# Shaping a minibinder for a bacterial RES domain protein

The target is a bacterial RES domain-containing protein, and the sequence shown may be just one domain of it.

Target sequence: MVLWRISNHRTLDGLGGMRASGRWSSRGRPVVYCAPDPSTALLETLVHLEVDTEDIPDAFQWLRISVPEDIALHNADITYLPQDWGQHPHLTQVYGDRWLADGAAPLLLVPSVLVPETWNVLLNPRHPAAARCTISATYRYPLDTRLSQRPRSPS

Starting binder, 90 residues: QKYLKKLSKKEQKESFKKSIRVLIEMLEEFMKEFGDAGDDEIVKEMQEVIDLLKKLLKSDDSEEIILETLQFVLPFIIKVFKKRKKNKKQ

Here is the predicted structure of the unmutated complex.
């Protein structure tokens, strides 16, 4: 299985989670948010940057994450959450924090708020099997000279 | 919901197509905002990108072709999001 993440750091140690919260995690625990495909990773990142930051960078780096076929993968059970759970990040953070603390599996499937009927994947770096997930490639786009603009410019 | 042992390749292909549809919908929404503001040049460019993304949905493309398409349109996507963000700050 292949997962995708946008990050300038070629690592799966999840140390950003020590200083920042996400929808499924409070700050203070290592966690890696992954997407099922490159465009979901892009959308999740662009929406986050538009809402939560001052600037949007001119380039992004994708991490291609290779995941063993036999890895344990849990599914978030959100049946106990209200139907509008996407508007209540505190509730989803409590869920993810417990999963991270329990260390029951290296991976958790969580529903995407942005992309309907789609799953994102949390990776728990503290789970021993998480080390079996590896970055197989990095892609930094756009490339610096040939892809910065479409060739329909008048010049 | 029950435990899933794997996220299947079929489910990942469906997630890609759904994320491209969401991107198209967002661009169409932004295009309406820019059109109302009289920025016709960016609206024309956005329509061209939307047309490319719609063609991508019709094909059963490999991961490599998906990445190539995204990197081709990415400078324009960044431009659009930056412009929208600037407009919100003012």
């Amino acid at each position: 299985m292949v997962l995708w993440r946008i990050s300038n750091h070629r690592t799966l140690d999840g140390l950003g989670g020590m200083r920042a919260s996400g929808r499924w995690s409070s700050r203070g625990r290592p966690v890696v948010y992954c997407a099922p495909d490159p465009s979901t990773a892009l959308l999740e990142t662009l929406v986050h940057l538009e809402v939560d930051t001052e600037d949007i960078p001119d380039a992004f780096q994708w991490l291609r994450i290779s995941v063993p076929e036999d890895i344990a993968l849990h599914n978030a059970d959100i049946t106990y959450l209200p139907q509008d759970w996407g508007q209540h990040p505190h509730l989803t953070q409590v869920y993810g924090d417990r999963w991270l603390a329990d260390g029951a599996a290296p991976l958790l499937l969580v529903p995407s708020v942005l992309v309907p009927e789609t799953w994102n994947v949390l990776l728990n770096p503290r789970h021993p099997a998480a080390a079996r997930c590896t970055i197989s490639a990095t892609y930094r786009y756009p490339l610096d000279t040939r892809l910065s603009q479409r060739p329909r410019s008048p010049s | 919901q029950k435990y899933l042992k794997k996220l299947s390749k079929k489910e990942q292909k469906e997630s890609f197509k759904k994320s491209i549809r969401v991107l198209i919908e967002m661009l169409e929404e932004f295009m309406k905002e820019f059109g109302d503001a009289g920025d016709d040049e960016i609206v024309k460019e956005m329509q061209e990108v939307i047309d490319l993304l719609k063609k991508l949905l019709k094909s059963d493309d490999s991961e490599e072709i998906i990445l190539e398409t995204l990197q081709f349109v990415l400078p324009f996507i960044i431009k659009v999001f930056k412009k929208r963000k600037k407009n919100k700050k003012q």

The site combines a target helix, its neighbouring loops and several strands. Binder helix 1 lies against the target's polar D37, S39 and T40 and the loop from V115 to T118. Binder helix 3 crosses the target's aromatic W4, F60, W62, Y139 and Y141.

Every structure and outcome here is computed, reflecting how a predictive model judges each variant's interface, and nothing is measured. Each step mutates the best design so far, called the reference, and is compared with it.

## 1. S19H

S19, in binder helix 1, hydrogen bonds to target D37, S39 and T40 and sits against V115. With S19H, would you predict a stronger or weaker binder?

Result: Weaker in the prediction, so the reference stays. Histidine reaches target L43 and T118, but among serine's hydrogen-bond partners it keeps only T40. A ring probably cannot stand in for a small hydroxyl in this polar niche.

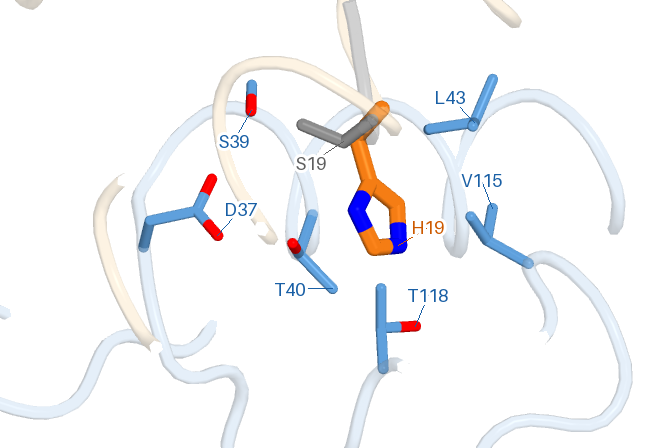
S19H beside target D37, S39, T40 and V115, with the old side chain gray, the new one orange and target residues blue. Only one of the repeated predictions is pictured each time, with dashes for its possible hydrogen bonds; the text goes by what most predictions agree on, which may be fewer bonds.

## 2. L4N

L4, in the binder's opening loop, rests on target L109. What is the expected affinity change for L4N?

Result: None to speak of is predicted, and leucine stays. Asparagine only grazes target I71 and L73, which suggests that the original hydrophobic contact contributes little.

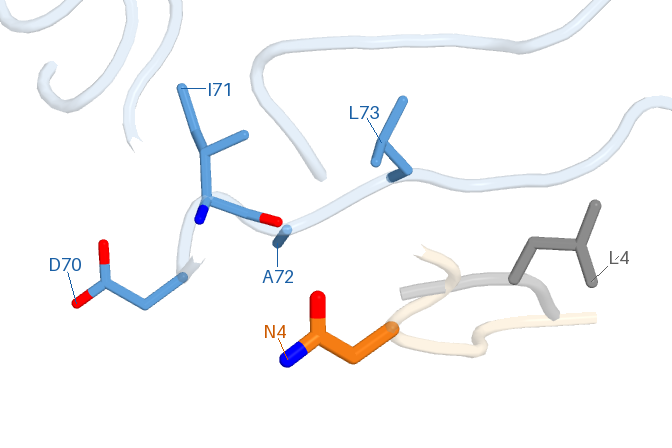
L4N near target I71 and L73, with the old binder laid onto the new pose.

## 3. L74Y

L74, in binder helix 3, nestles among target L42, F60, W62 and Y141. How would you evaluate the effect of L74Y on predicted affinity?

Result: No discernible effect, and the mutation is dropped. The binder shifts position, and tyrosine hydrogen bonds to target S39, keeping L42 and W62 while leaving F60 and Y141. The gains may simply offset the losses.

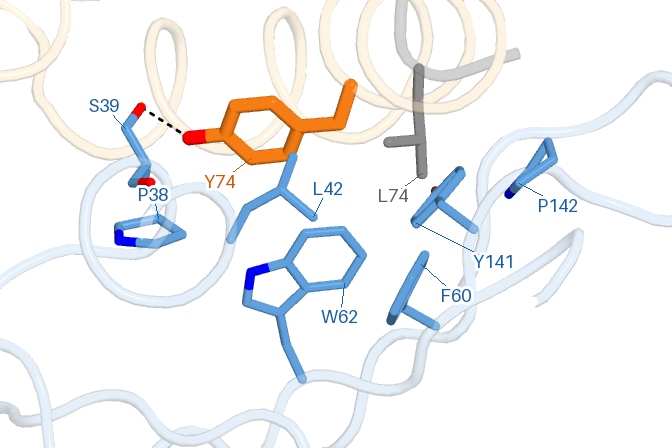
L74Y among target S39, L42, F60, W62 and Y141.

## 4. S19K and L70F

Binder S19 hydrogen bonds to target D37, S39 and T40, while binder L70 touches target P38 and S39. Is the predicted effect of S19K with L70F positive, negative or null?

Result: Strongly negative, and neither is kept. Lysine bonds to target T40 but loses D37 and S39, and phenylalanine adds contact with L42. The lost bonds echo step 1, making lysine a plausible cause, although L70F cannot be cleared.

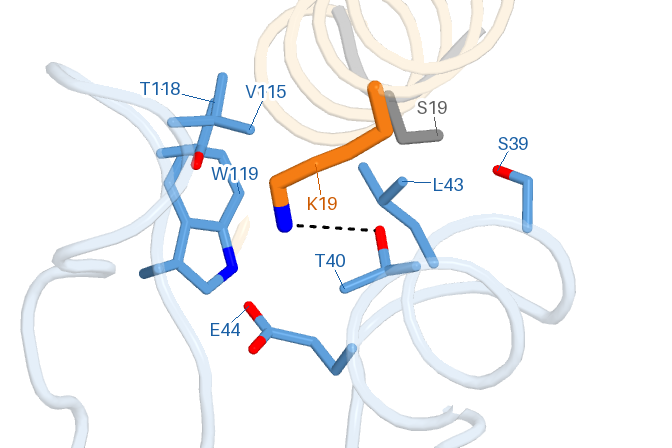
S19K beside target S39, T40, L43, V115 and T118.

## 5. S15K

S15, in binder helix 1, hydrogen bonds to target D37 and fits against P36 and T118. What would you expect from S15K?

Result: Expect much weaker binding, so serine stays. Lysine bonds to the backbone of target E117 and gives up P36 and D37. The backbone of binder F16 also loses its bond to target D37. Although lysine and aspartate carry opposite charges, the long side chain apparently overshoots a partner that serine reaches neatly.

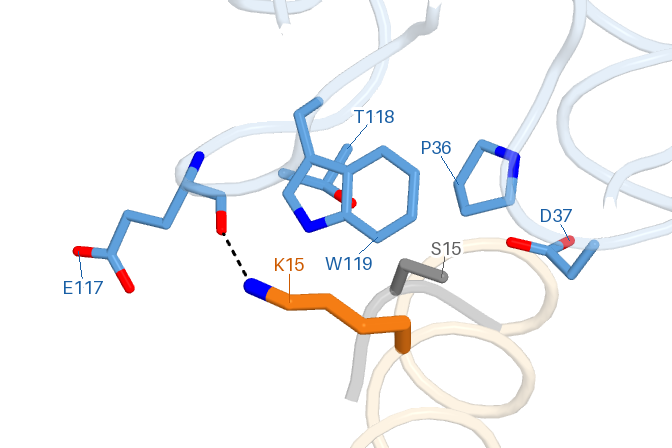
S15K beside target P36, D37, E117 and T118.

## 6. F16I and L23M

In binder helix 1, F16 lies on target D37 and S39 and bonds to D37 through its backbone. Binder L23 meets target L43. In predicted binding, is F16I with L23M an improvement or a regression?

Result: Neither; the pair performs on par and is set aside. Isoleucine touches only target D37, without the backbone bond, and methionine still meets L43. Both positions seem to accept other hydrophobic residues, unless opposing effects cancel.

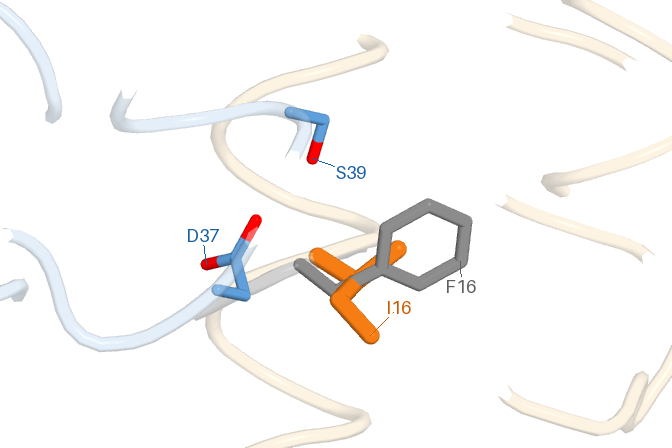
F16I beside target D37 and S39.

## 7. F16Y

F16Y adds a hydroxyl to the binder ring that lies on target D37 and S39. Would you call the modelled binder stronger or weaker?

Result: Neither; it is comparable to the reference, which stands. Tyrosine stays on target D37, and its backbone bonds to both D37 and S39. The added hydroxyl finds no bonding partner on the target, perhaps explaining the tie.

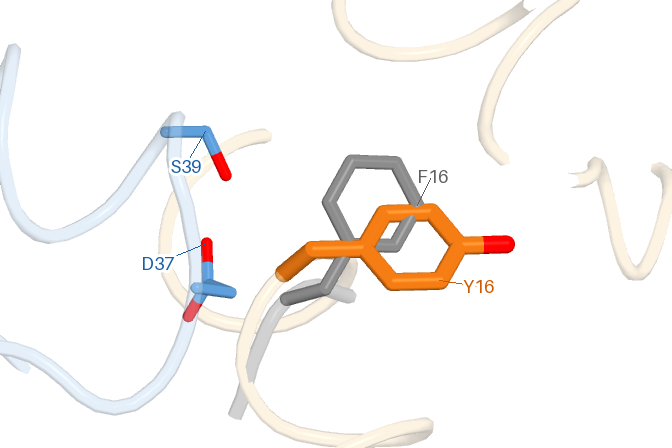
F16Y beside target D37 and S39.

## 8. S19Y

S19Y places a large aromatic residue where the binder's serine bonds to target D37, S39 and T40. What affinity change do you expect?

Result: A large predicted decrease, and the mutation is discarded. Tyrosine forms hydrogen bonds to target E44, S112 and T118 but retains none of the original ones. As with histidine and lysine, the bonds to D37 and S39 vanish, and new bonds elsewhere apparently cannot replace them.

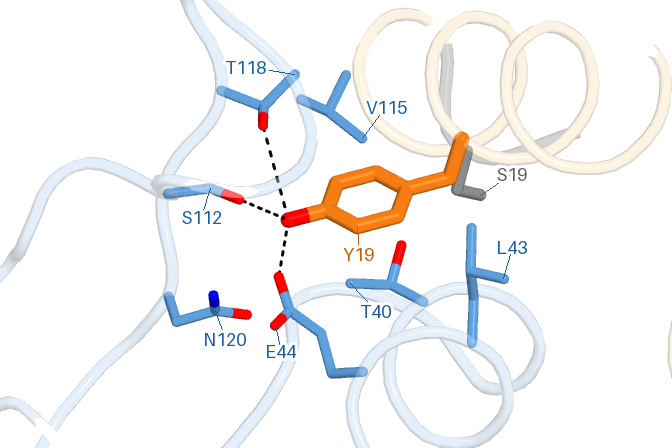
S19Y among target T40, L43, E44, S112 and T118.

## 9. K18N

K18, in binder helix 1, forms a salt bridge with target E117 and bonds to its backbone. How does K18N affect computed affinity?

Result: There is no discernible effect, so lysine remains. Asparagine bonds to the backbone of target P116 instead. The salt bridge seems replaceable, as charge pairs exposed to water often are.

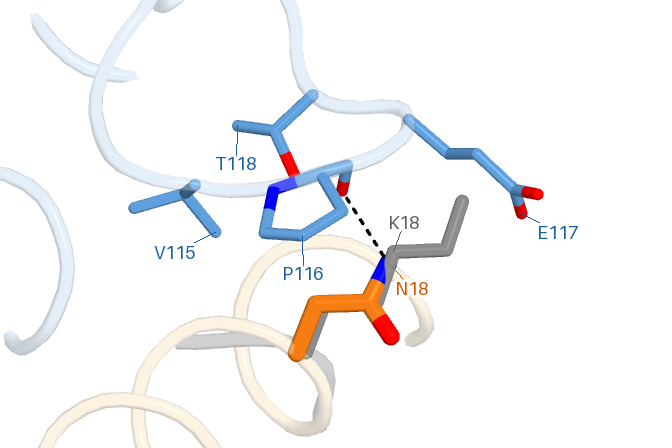
K18N beside target V115, P116, E117 and T118.

## 10. Q1S

Q1, at the binder's tip, only brushes target D77 and T79. Is the effect of Q1S on modelled affinity positive, negative or null?

Result: Null, and the reference is unchanged. Serine hydrogen bonds to target H74, while binder L4 leaves target L109. A bond from a presumably mobile chain end may be worth little.

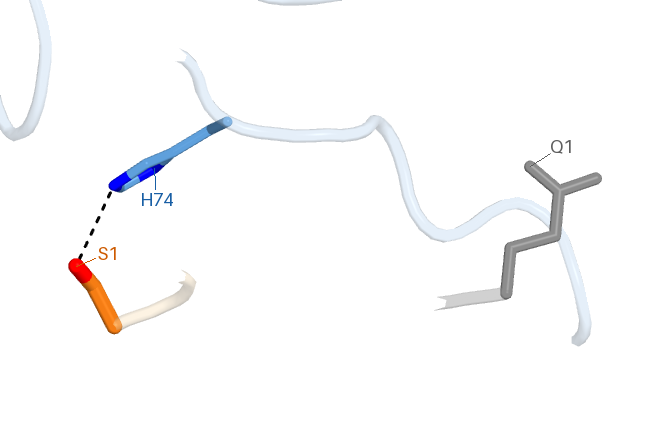
Q1S near target H74, with the old binder laid onto the new pose.

## 11. Y3I and L67V

Y3, in the binder's opening loop, skims target L73 and N75. L67, in binder helix 3, sits on target W4, P38 and Y139. What would you expect from Y3I with L67V?

Result: Expect stronger binding, probably, and this pair enters the reference. Isoleucine settles on target N75, and valine keeps leucine's partners. Binder S15 and S19 gain hydrogen bonds to target T40, the latter to its backbone, and binder L70 reaches target W62. The helices may seat better, but neither mutation can be credited alone.

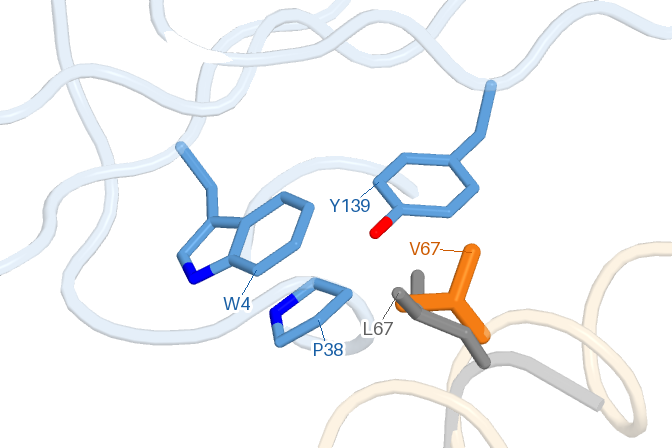
L67V against target W4, P38 and Y139.

## 12. K6R and L7Q

In the binder's opening loop, K6 forms a salt bridge with target E69, and L7 lies against target M1, L109 and W119. Is K6R with L7Q a predicted improvement or a regression?

Result: A regression, so both are dropped. Neither new residue holds a lasting contact with the target. Polar glutamine probably suits leucine's hydrophobic patch poorly, though the lost salt bridge could also matter.

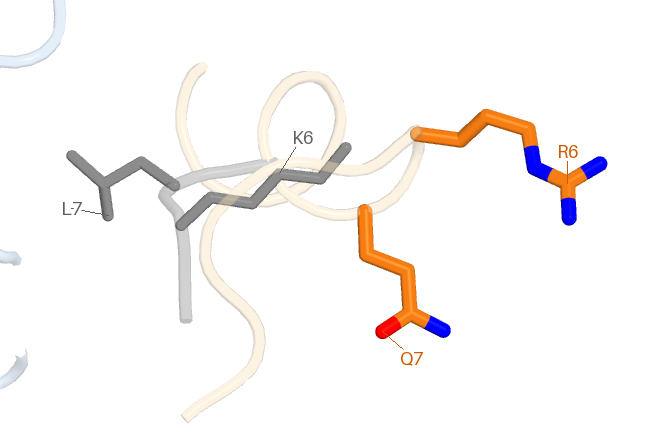
L7Q and K6R, with the old binder laid onto the new pose and no target residue near enough to draw.

## 13. R84M

R84, late in binder helix 3, forms a salt bridge with target E50. Would R84M give a stronger or weaker predicted binder?

Result: Neither; it is comparable to before, and arginine stays. Methionine finds no stable partner on the target. This salt bridge looks dispensable, although small contact changes elsewhere may compensate.

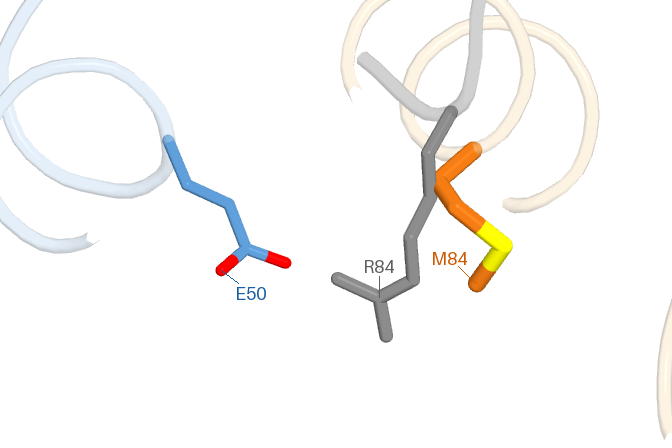
R84M near target E50.

## 14. V67F and K82M

Binder V67 touches target W4, P38 and Y139. Binder K82 pairs with target D58, and both touches I56 and bonds to its backbone. What is the expected affinity change for V67F with K82M?

Result: Essentially none is predicted, and neither is adopted. Phenylalanine adds target W62, while methionine trades the polar interactions for packing against L49 and I56. Position 67 appears to have room for a ring, though a gain at one site could mask a loss at the other.

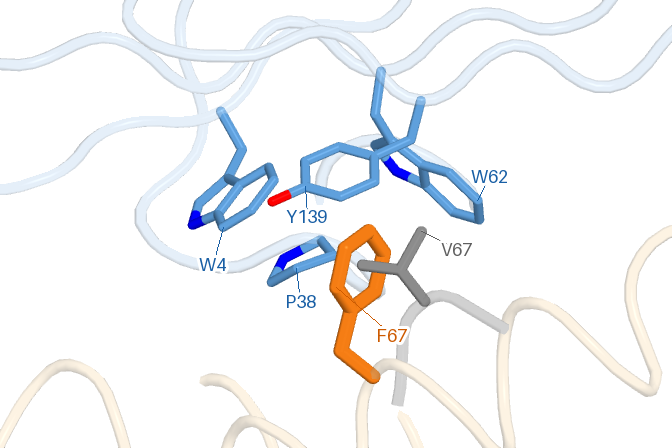
V67F among target W4, P38, W62 and Y139.

## 15. I78L

I78, in binder helix 3, leans on target F60 and Y141. How would you judge the effect of I78L on modelled affinity?

Result: No discernible effect, so isoleucine stays. Leucine keeps target F60 and loses Y141. A similarly sized hydrophobic residue against F60 is probably sufficient.

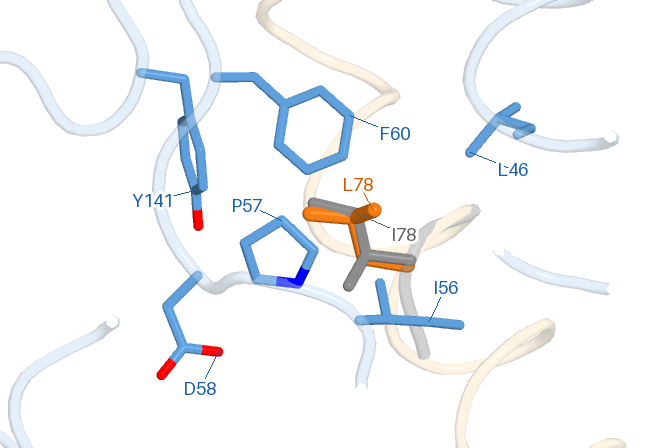
I78L near target L46, I56, F60 and Y141.

## 16. P75N

P75 sits within binder helix 3 and touches target Y141. Is the effect of P75N on predicted affinity positive, negative or null?

Result: Positive, and P75N joins the reference. Asparagine lies against target L143 and D144. Farther away, binder I20 gains a backbone bond to target S39, binder L23 reaches target L42, and binder E63 bonds to target Y139. Proline interrupts a helix's backbone hydrogen bonding, so its removal may matter as much as asparagine's own contacts.

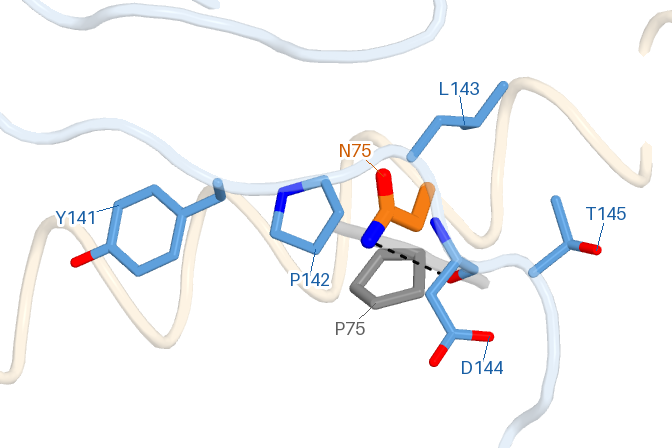
P75N beside target Y141, P142, L143 and D144.

## 17. F72L

In the reference, F72 of binder helix 3 rests on target R150 and P151. What would you expect from F72L?

Result: Expect roughly unchanged binding, and phenylalanine is retained. Leucine makes no persistent target contact, suggesting that the ring's hold on the target's tail adds little.

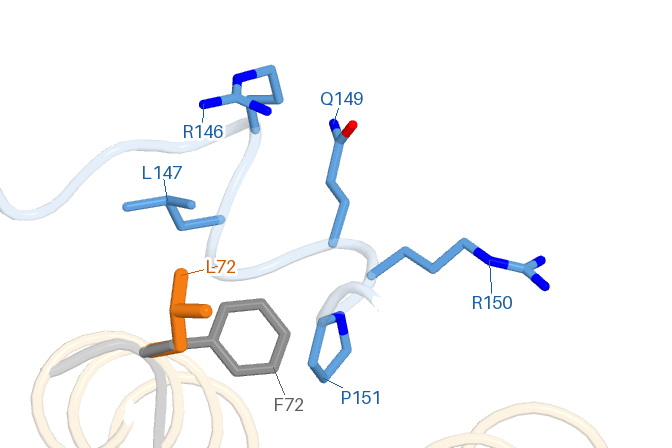
F72L near target L147, R150 and P151.

## 18. I77L

I77, in binder helix 3, contacts target L46. In computed binding, is I77L an improvement or a regression?

Result: Neither; it performs on par, and the reference stands. Leucine also meets target L46, so this hydrophobic contact seems indifferent to where the side chain branches.

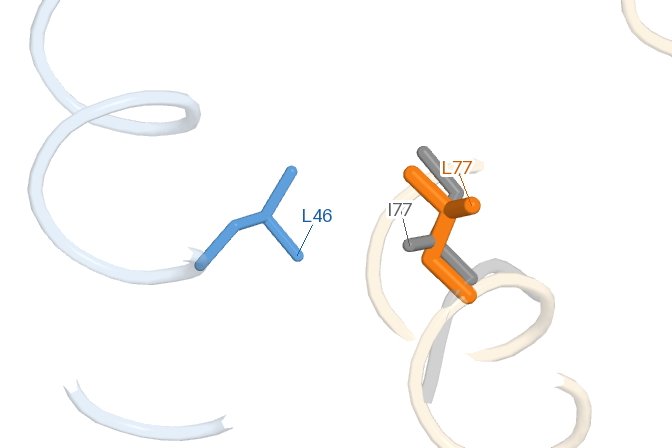
I77L against target L46.

## What this target wants from a binder

The best design carries Y3I, L67V and P75N. It is predicted to bind better than the start, and its interface is modelled with confidence.

Final binder: QKILKKLSKKEQKESFKKSIRVLIEMLEEFMKEFGDAGDDEIVKEMQEVIDLLKKLLKSDDSEEIIVETLQFVLNFIIKVFKKRKKNKKQ

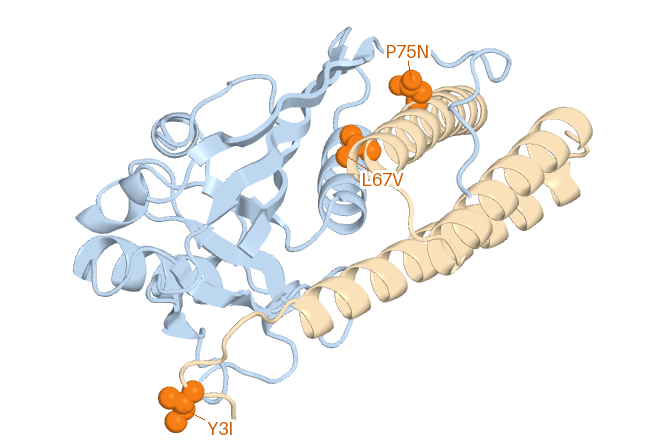
The final complex, with the target pale blue, the binder pale orange and the side chains from Y3I, L67V and P75N as orange spheres.

The predictions favor small, hydrogen-bonding serines at binder positions 15 and 19, facing the target's polar cluster of D37, S39 and T40. Every variant with a larger residue at either position fares worse, even when it forms new hydrogen bonds.

Along binder helix 3, they favor a hydrophobic face at positions 67, 70, 74, 77 and 78, covering the target's aromatic residues along with L42 and L46. Exact shape seems less critical here, since several substitutions are tolerated. Asparagine is preferred to proline at binder position 75, while I3 and V67 are supported only as a pair.

The salt bridges from binder K18 and R84 each appear expendable, and the single changes at positions 1, 4 and 72 make little predicted difference. What the predictions advise against is adding bulk at the two serines, or giving up the loop contacts of binder K6 and L7 together.